# Antibody mutations against a YugN-like protein

The target is a YugN-like family protein from Thermobacillus.

Target sequence: MIIEQSGLNGMTSDLAHLDESAEKLGFVRWQWEYNRATYDLKLEDRSNGDEYFLRISTRAVEGKLESPDAILSIESVYIGKATFPHGLDYESPIPEPILNTAKQRLNELKTLLS

Starting antibody Fv (heavy H: and light L:, each numbered sequentially): VH: QVQLVQSGAEVKKTGSSVKVSCKASGYTFTSFPMHWVRQAPGQALEWMGHFHPSSGETKYNDKFKGRVTLTVDRSMSTAYMELSSLRSEDTAMYYCKTLRNLSAYWGQGTMVTVSS VL: DIVMTQSPDSLAVSLGERATINCKSSQSLSDDDDDVYYVTWYQQKPGQPPKLLIYWHDLRASGVPDRFSGSGSGTDFTLTISSLQAEDVAVYYCQNNYDGPYTFGQGTKVEIK

Here is the predicted structure of the unmutated complex.
Amino acid sequence: MIIEQSGLNGMTSDLAHLDESAEKLGFVRWQWEYNRATYDLKLEDRSNGDEYFLRISTRAVEGKLESPDAILSIESVYIGKATFPHGLDYESPIPEPILNTAKQRLNELKTLLS
Amino acid sequence: QVQLVQSGAEVKKTGSSVKVSCKASGYTFTSFPMHWVRQAPGQALEWMGHFHPSSGETKYNDKFKGRVTLTVDRSMSTAYMELSSLRSEDTAMYYCKTLRNLSAYWGQGTMVTVSS
Amino acid sequence: DIVMTQSPDSLAVSLGERATINCKSSQSLSDDDDDVYYVTWYQQKPGQPPKLLIYWHDLRASGVPDRFSGSGSGTDFTLTISSLQAEDVAVYYCQNNYDGPYTFGQGTKVEIK
Repeated sequence: MIIEQSGLNGMTSDLAHLDESAEKLGFVRWQWEYNRATYDLKLEDRSNGDEYFLRISTRAVEGKLESPDAILSIESVYIGKATFPHGLDYESPIPEPILNTAKQRLNELKTLLS
Repeated sequence: QVQLVQSGAEVKKTGSSVKVSCKASGYTFTSFPMHWVRQAPGQALEWMGHFHPSSGETKYNDKFKGRVTLTVDRSMSTAYMELSSLRSEDTAMYYCKTLRNLSAYWGQGTMVTVSS
Repeated sequence: DIVMTQSPDSLAVSLGERATINCKSSQSLSDDDDDVYYVTWYQQKPGQPPKLLIYWHDLRASGVPDRFSGSGSGTDFTLTISSLQAEDVAVYYCQNNYDGPYTFGQGTKVEIK
């Protein structure tokens, strides 16, 4: 599920500030390339133990992610149901409590990056 | 509203130096690199270098090897480009620029004229 | 250094017709397994600083008309103006944003035929 109206798309930050802000909110950064990273927040549905990941994808507009001074832009925000071992199902419905928590964390991140 | 305002035009002799200022407003100056780009009359854009105000990270185009010095005054949110040992081919429009929120912001340009 | 080479140096196109500008880099402007190429396109009118048109090779900057599009891969990139308007008369530059120094192409002057 894409969260199209997060208010985060196109916001920029240097890597150091983005890492600090995201970590404060429980996100973990994953980096697979010198120009891209994702920030993942695990959310659990306590009613059945299902796990969901809120994912923020970012891309460098200046510099490389090996430097804390690289400037990253947020490309997209989506949430998916975790599948074994490392997959995400973007088609399954997201429970309202999980979606509300995700939106709250996105609003907090938007404030920190403002 | 991001704004970059550069110092006025300069007329210089060969062998001297010029220092161009670029005052930034409307964003967190220390979080974004300032780039310097020049353009000789009728010629292409030429990237000169950048300075990141928070870390002091600096990179230069090797074509200017030892002649370009980029500095900042963080308290004044101002970037500086100094070009030494001026030559007639250094006659150009000099721009500062930055990128923020996927928008490019350029100073108005500073014309530097170098004559013998 | 990465060299950016544009073609043609100048281009005359009738109003409403397509203008195509090519840019070739001396090396790939992307990481392995990435579909994004770090190429920027600028428009510059006389007496003005450059204006950002396209970033990440094919994404249109905010406020840029739909007639401007970027494409390409590897070392070969294209800026297309699908239906040339009078206000599109300018010099167009590609720029390497992959690795420093962040070099520009030599420019392509677009005129009305």

All structures and binding changes here are computed predictions, not measurements.

## Mutant 1

Relative to the starting design, L:asparagine 97 to serine makes a predicted equivalent binder. In CDR-L3, the asparagine has no persistent contact, and the smaller serine only grazes target Val61, Glu62 and Gly63. The starting design remains the current lead.

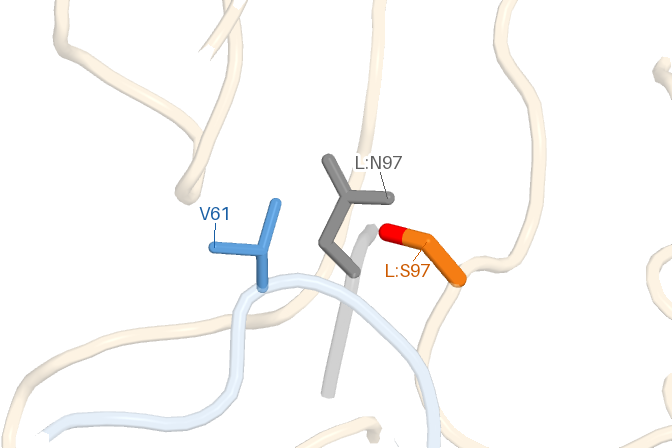
L:asparagine 97 to serine near target Val61, with the old side chain gray, the new orange and the target blue. Only one of the repeated predictions is pictured each time, with dashes for its possible hydrogen bonds; the discussion ignores those that don't recur across predictions.

## Mutant 2

Consider H:phenylalanine 32 to histidine with H:arginine 100 to valine, which greatly improve predicted binding. In CDR-H1, histidine keeps phenylalanine's packing against target Thr12 and adds hydrogen bonds to its side chain and backbone. CDR-H3 position 100 only brushes Thr12 either way. Nearby, H:Ser31 gains a backbone hydrogen bond to target Asp14. A polar ring plausibly suits threonine, but neither mutation is tested alone. Both enter the current lead.

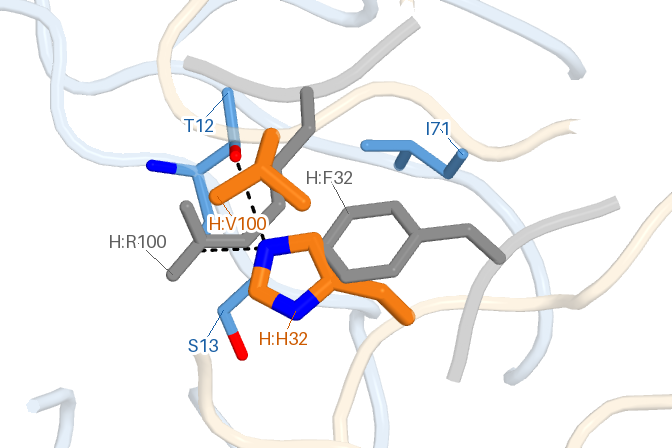
H:phenylalanine 32 to histidine and H:arginine 100 to valine, with target Thr12, Ser13 and Ile71.

## Mutant 3

Carrying L:valine 36 to phenylalanine, the modelled complex appears far less stable than the current lead. This CDR-L1 valine rests against target Arg59. The mutant cannot be placed reliably, so crowding by the larger ring is only a guess. Valine stays.

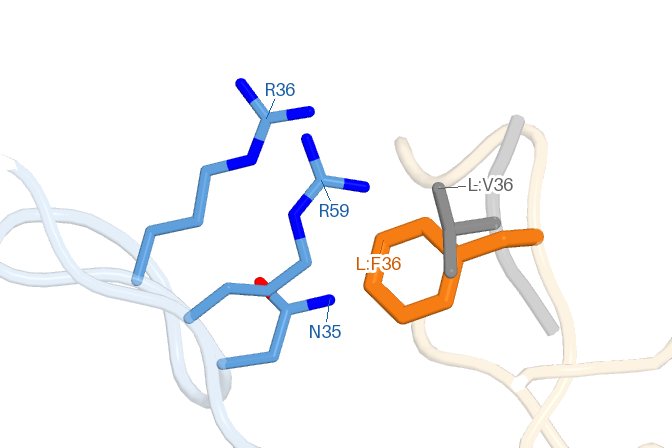
L:valine 36 to phenylalanine, with target Asn35, Arg36 and Arg59.

## Mutant 4

With L:tyrosine 98 to phenylalanine and L:aspartate 99 to tyrosine, predicted engagement fades sharply. Both original CDR-L3 residues lie against target Lys64; L:Phe98 still does, but L:Tyr99 hardly reaches it. L:Asp31 gains a salt bridge to that lysine, while L:Asp34 and L:Tyr38 lose their hold on target Arg59, a possible cost. Neither mutation is kept.

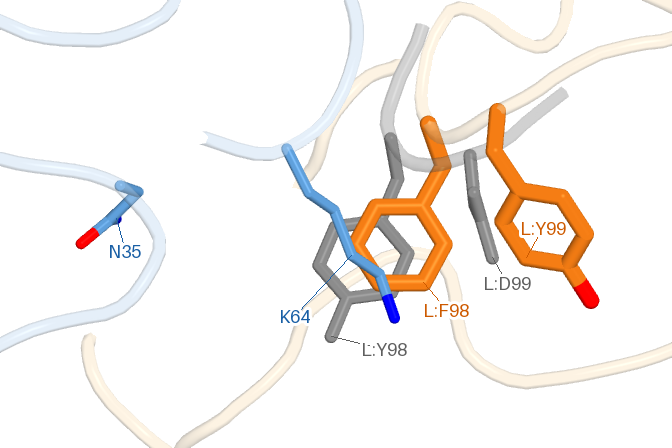
L:tyrosine 98 to phenylalanine and L:aspartate 99 to tyrosine, with target Asn35 and Lys64.

## Mutant 5

Relative to the current lead, L:aspartate 99 to asparagine makes a poorer predicted binder. The neutral amide is similar in size but only skims target Lys64, where aspartate packs. That looser contact may explain the decline. Aspartate stays.

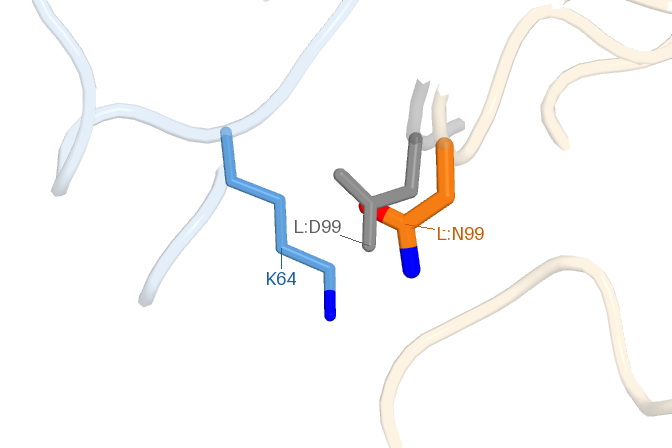
L:aspartate 99 to asparagine beside target Lys64.

## Mutant 6

Consider H:asparagine 101 to isoleucine with L:asparagine 97 to leucine, which worsen predicted binding. In CDR-H3, isoleucine keeps a main-chain hydrogen bond to target Thr12 but cannot replace the amide's bond to that residue's backbone. Leucine preserves the backbone bond to target Gly63 that L:Asn97 makes in the current lead, and adds packing on Glu62. H:His50 also loses its bond to target Asp69. Lost hydrogen bonds may outweigh the packing, and both mutations are dropped.

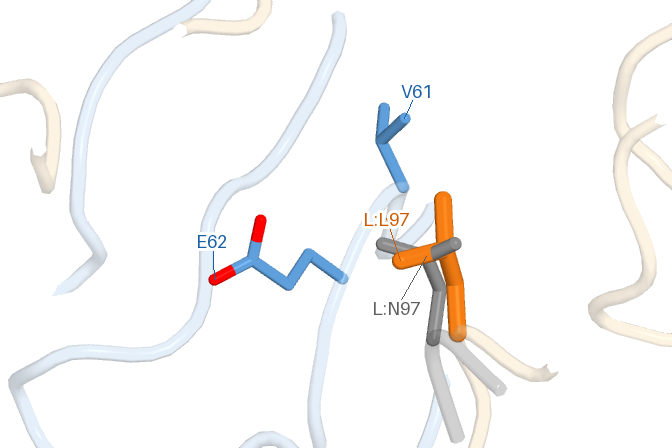
L:asparagine 97 to leucine, with target Val61 and Glu62.

## Mutant 7

Carrying H:histidine 32 to glutamine and H:leucine 102 to lysine, the modelled complex appears less stable. Glutamine retains the hydrogen bonds to target Thr12 without the ring's packing. In CDR-H3, lysine trades leucine's packing on target Gly10, Thr12, Val61 and Ser73 for a hydrogen bond to Ser73 and a salt bridge to Glu75. These polar gains apparently do not repay the lost packing. Neither mutation is kept.

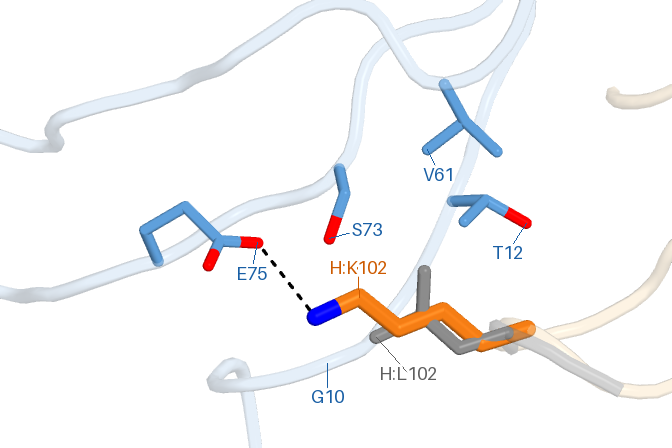
H:leucine 102 to lysine, with target Gly10, Thr12, Val61, Ser73 and Glu75.

## Mutant 8

With L:asparagine 97 to glutamate and L:tyrosine 98 to methionine, predicted engagement drops steeply. The original residues bond to the target Gly63 backbone and lean on Lys64, respectively. Acid near target Glu62 or loss of the ring could hurt, but no dependable pose emerges to show it. Both are discarded.

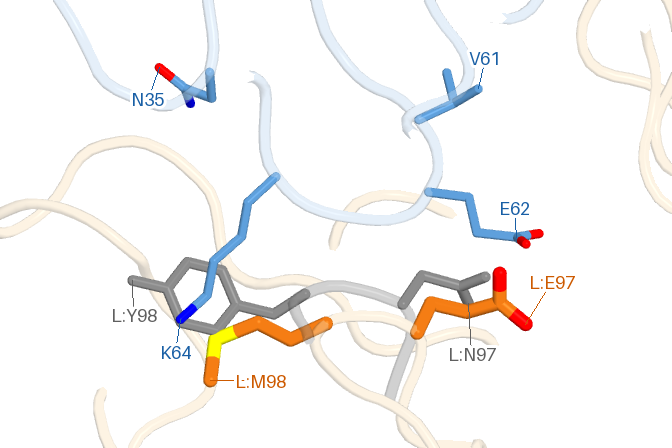
L:asparagine 97 to glutamate and L:tyrosine 98 to methionine, with target Asn35, Val61, Glu62 and Lys64.

## Mutant 9

Relative to the current lead, H:serine 54 to leucine with H:leucine 102 to lysine makes a much poorer predicted binder. Leucine lacks the hydroxyl with which this CDR-H2 serine can bond to target Asp14, and lysine again replaces a nonpolar contact with Val61. The pose is too uncertain to apportion blame, and neither is kept.

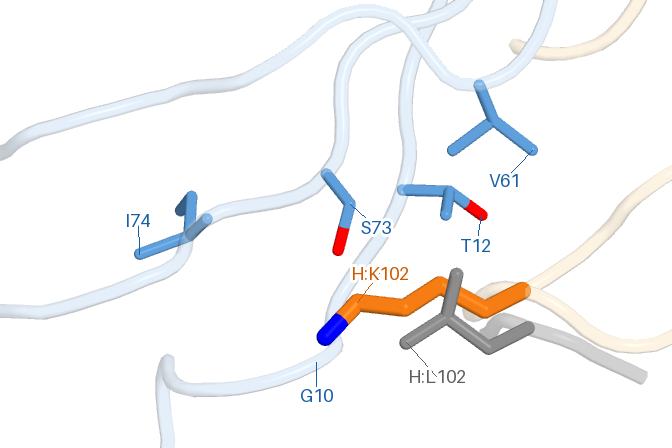
H:leucine 102 to lysine laid onto the earlier design's pose, with target Gly10, Thr12, Val61, Ser73 and Ile74.

## Mutant 10

Consider H:histidine 52 to alanine with L:asparagine 97 to serine, which markedly improve predicted binding. In CDR-H2, alanine gives up a hydrogen bond to the target Asp69 backbone but still packs there. Serine keeps the backbone bond to target Gly63. H:Pro33 gains packing on target Asp14 and Asp69, and H:His32 on Ser13, suggesting that less bulk lets CDR-H1 settle closer. Serine alone changes little in mutant 1, which points toward alanine, though the background differs. Both join the current lead.

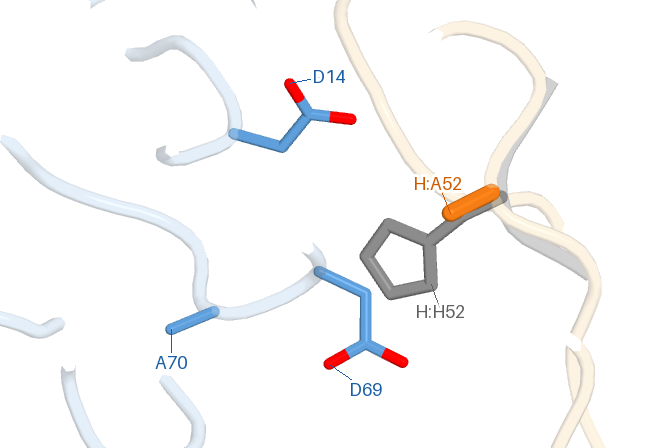
H:histidine 52 to alanine, with target Asp14, Asp69 and Ala70.

## Mutant 11

Carrying H:serine 31 to alanine, the modelled complex appears about as stable as the current lead. Alanine preserves the backbone bond to target Asp14 and packing on His17, neither needing a hydroxyl, and adds contact with Ser13. H:Thr30 gains a hydrogen bond to target His17 while H:His32 loses those to Thr12, perhaps an even trade. Serine stays.

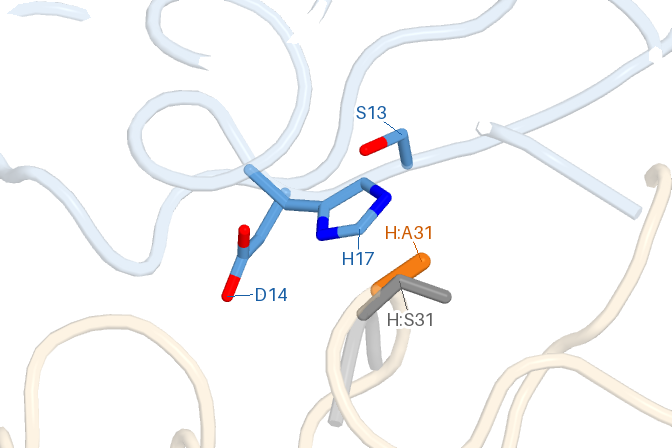
H:serine 31 to alanine, with target Ser13, Asp14 and His17.

## Mutant 12

With H:alanine 52 to arginine and L:tyrosine 38 to arginine, predicted engagement falls heavily. H:Arg52 forms salt bridges to target Asp14 and Asp69, but H:Pro33 loses its packing on Asp14. In CDR-L1, tyrosine's contacts with target Asn35 and Arg59 give way to a hydrogen bond to the Gly63 backbone. Restored bulk at H:52 or positive charge near target Arg59 could be responsible. Both are dropped.

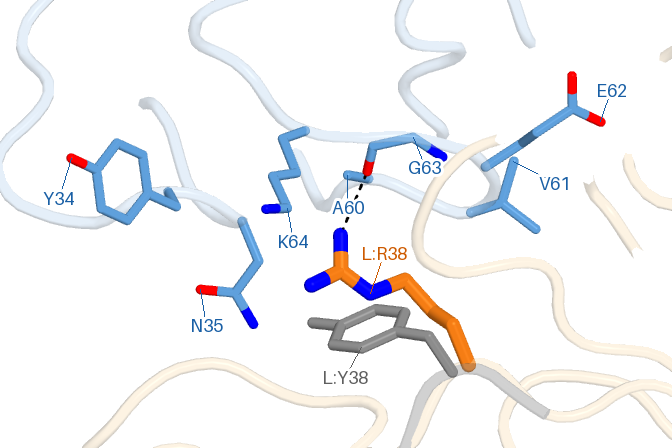
L:tyrosine 38 to arginine, with target Tyr34, Asn35 and Ala60 through Lys64.

## Mutant 13

Relative to the current lead, H:threonine 28 to asparagine makes a better predicted binder. Both CDR-H1 residues hydrogen-bond to the backbone of target Ser114, but asparagine also packs against it, perhaps through its longer reach. The mutation is carried forward.

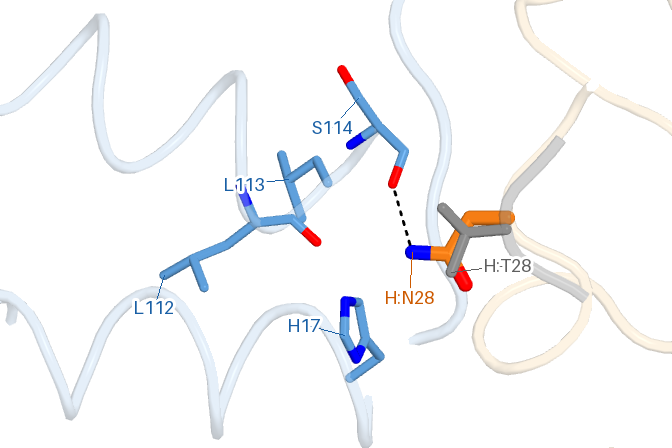
H:threonine 28 to asparagine, with target His17, Leu112, Leu113 and Ser114.

## Mutant 14

Consider H:serine 55 to threonine with L:aspartate 99 to phenylalanine, which leave predicted binding about level. In CDR-H2, threonine touches target Pro68 as serine does. Phenylalanine forfeits the salt bridge that aspartate now makes with target Lys64 but maintains the packing, unlike the earlier tyrosine and asparagine. Close contact may therefore matter more than charge. Neither is adopted.

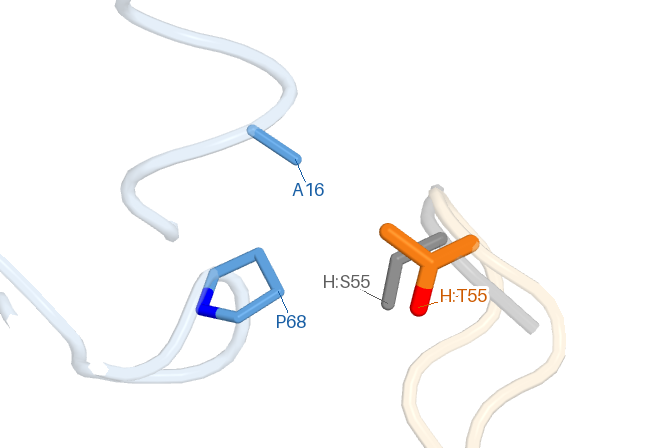
H:serine 55 to threonine, with target Ala16 and Pro68.

## Mutant 15

Carrying L:aspartate 34 to tyrosine, the modelled complex appears similarly stable. This CDR-L1 aspartate pairs with target Arg59 but sits near the like-charged Glu33; tyrosine makes no lasting contact. Losing attraction and repulsion together may cancel out. Aspartate stays.

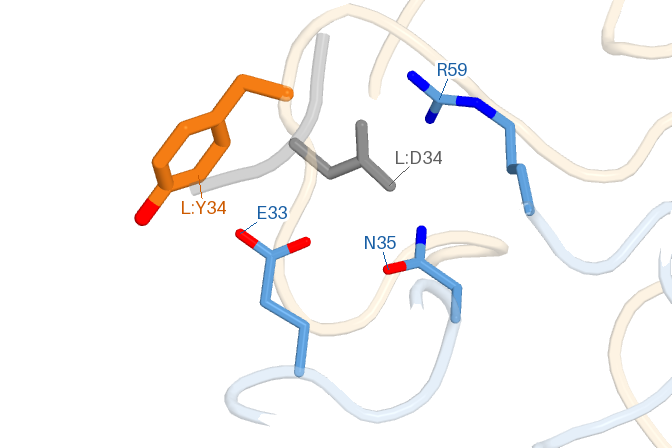
L:aspartate 34 to tyrosine, with target Glu33, Asn35 and Arg59.

## Mutant 16

With H:serine 55 to threonine alone, predicted engagement remains roughly steady. Contact with target Pro68 persists, and the extra methyl seems tolerated, although H:Ala52 and H:Glu57 lose packing on target Asp69 and Pro68, respectively. Serine stays.

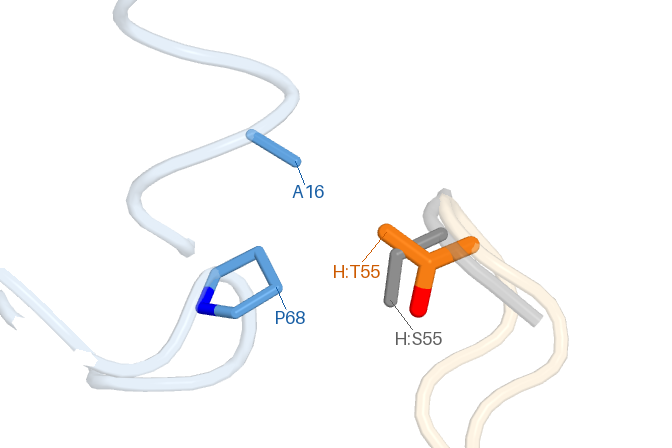
H:serine 55 to threonine beside target Ala16 and Pro68.

## What the target wants

Mutant 13 is the best design, with a confidently modelled interface and far better predicted binding than the start. It carries H:Asn28, H:His32, H:Ala52, H:Val100 and L:Ser97.

Final sequence: VH: QVQLVQSGAEVKKTGSSVKVSCKASGYNFTSHPMHWVRQAPGQALEWMGHFAPSSGETKYNDKFKGRVTLTVDRSMSTAYMELSSLRSEDTAMYYCKTLVNLSAYWGQGTMVTVSS VL: DIVMTQSPDSLAVSLGERATINCKSSQSLSDDDDDVYYVTWYQQKPGQPPKLLIYWHDLRASGVPDRFSGSGSGTDFTLTISSLQAEDVAVYYCQNSYDGPYTFGQGTKVEIK

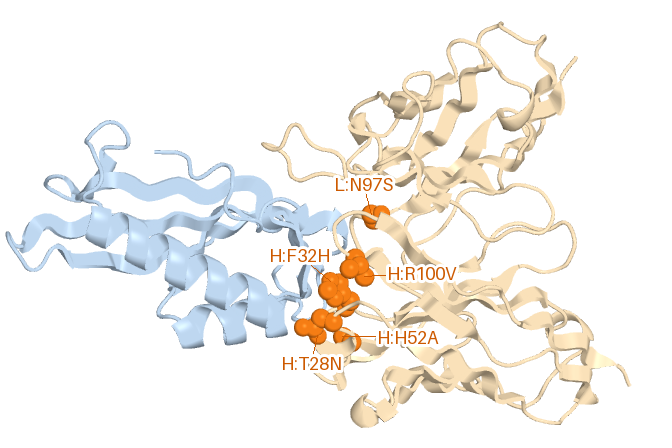
The final complex, with the target pale blue, the binder pale orange and side chains differing from the start as orange spheres.

The predictions favor hydrogen-bonding partners for target Thr12, namely H:His32 and H:Asn101, beside nonpolar H:Leu102 against target Val61. Around target Asp14 and Asp69, they favor a small residue at H:52 and serine at H:54, while H:Asn28 suits target Ser114. Many of these preferences rest on paired mutations. Untested H:His35 and H:Lys97 hold target Glu62, and untested L:Trp56 covers target Arg59 through Val61.

On the light chain, the predictions favor compact L:Val36 and aromatic L:Tyr38 at target Arg59, backbone bonding from L:97 to target Gly63, and close packing from L:98 and L:99 on target Lys64. H:31, H:55 and L:34 tolerate the substitutions tried. The predictions disfavor a bulky ring at L:36 and combinations that trade packing for long charged side chains, even when new salt bridges form.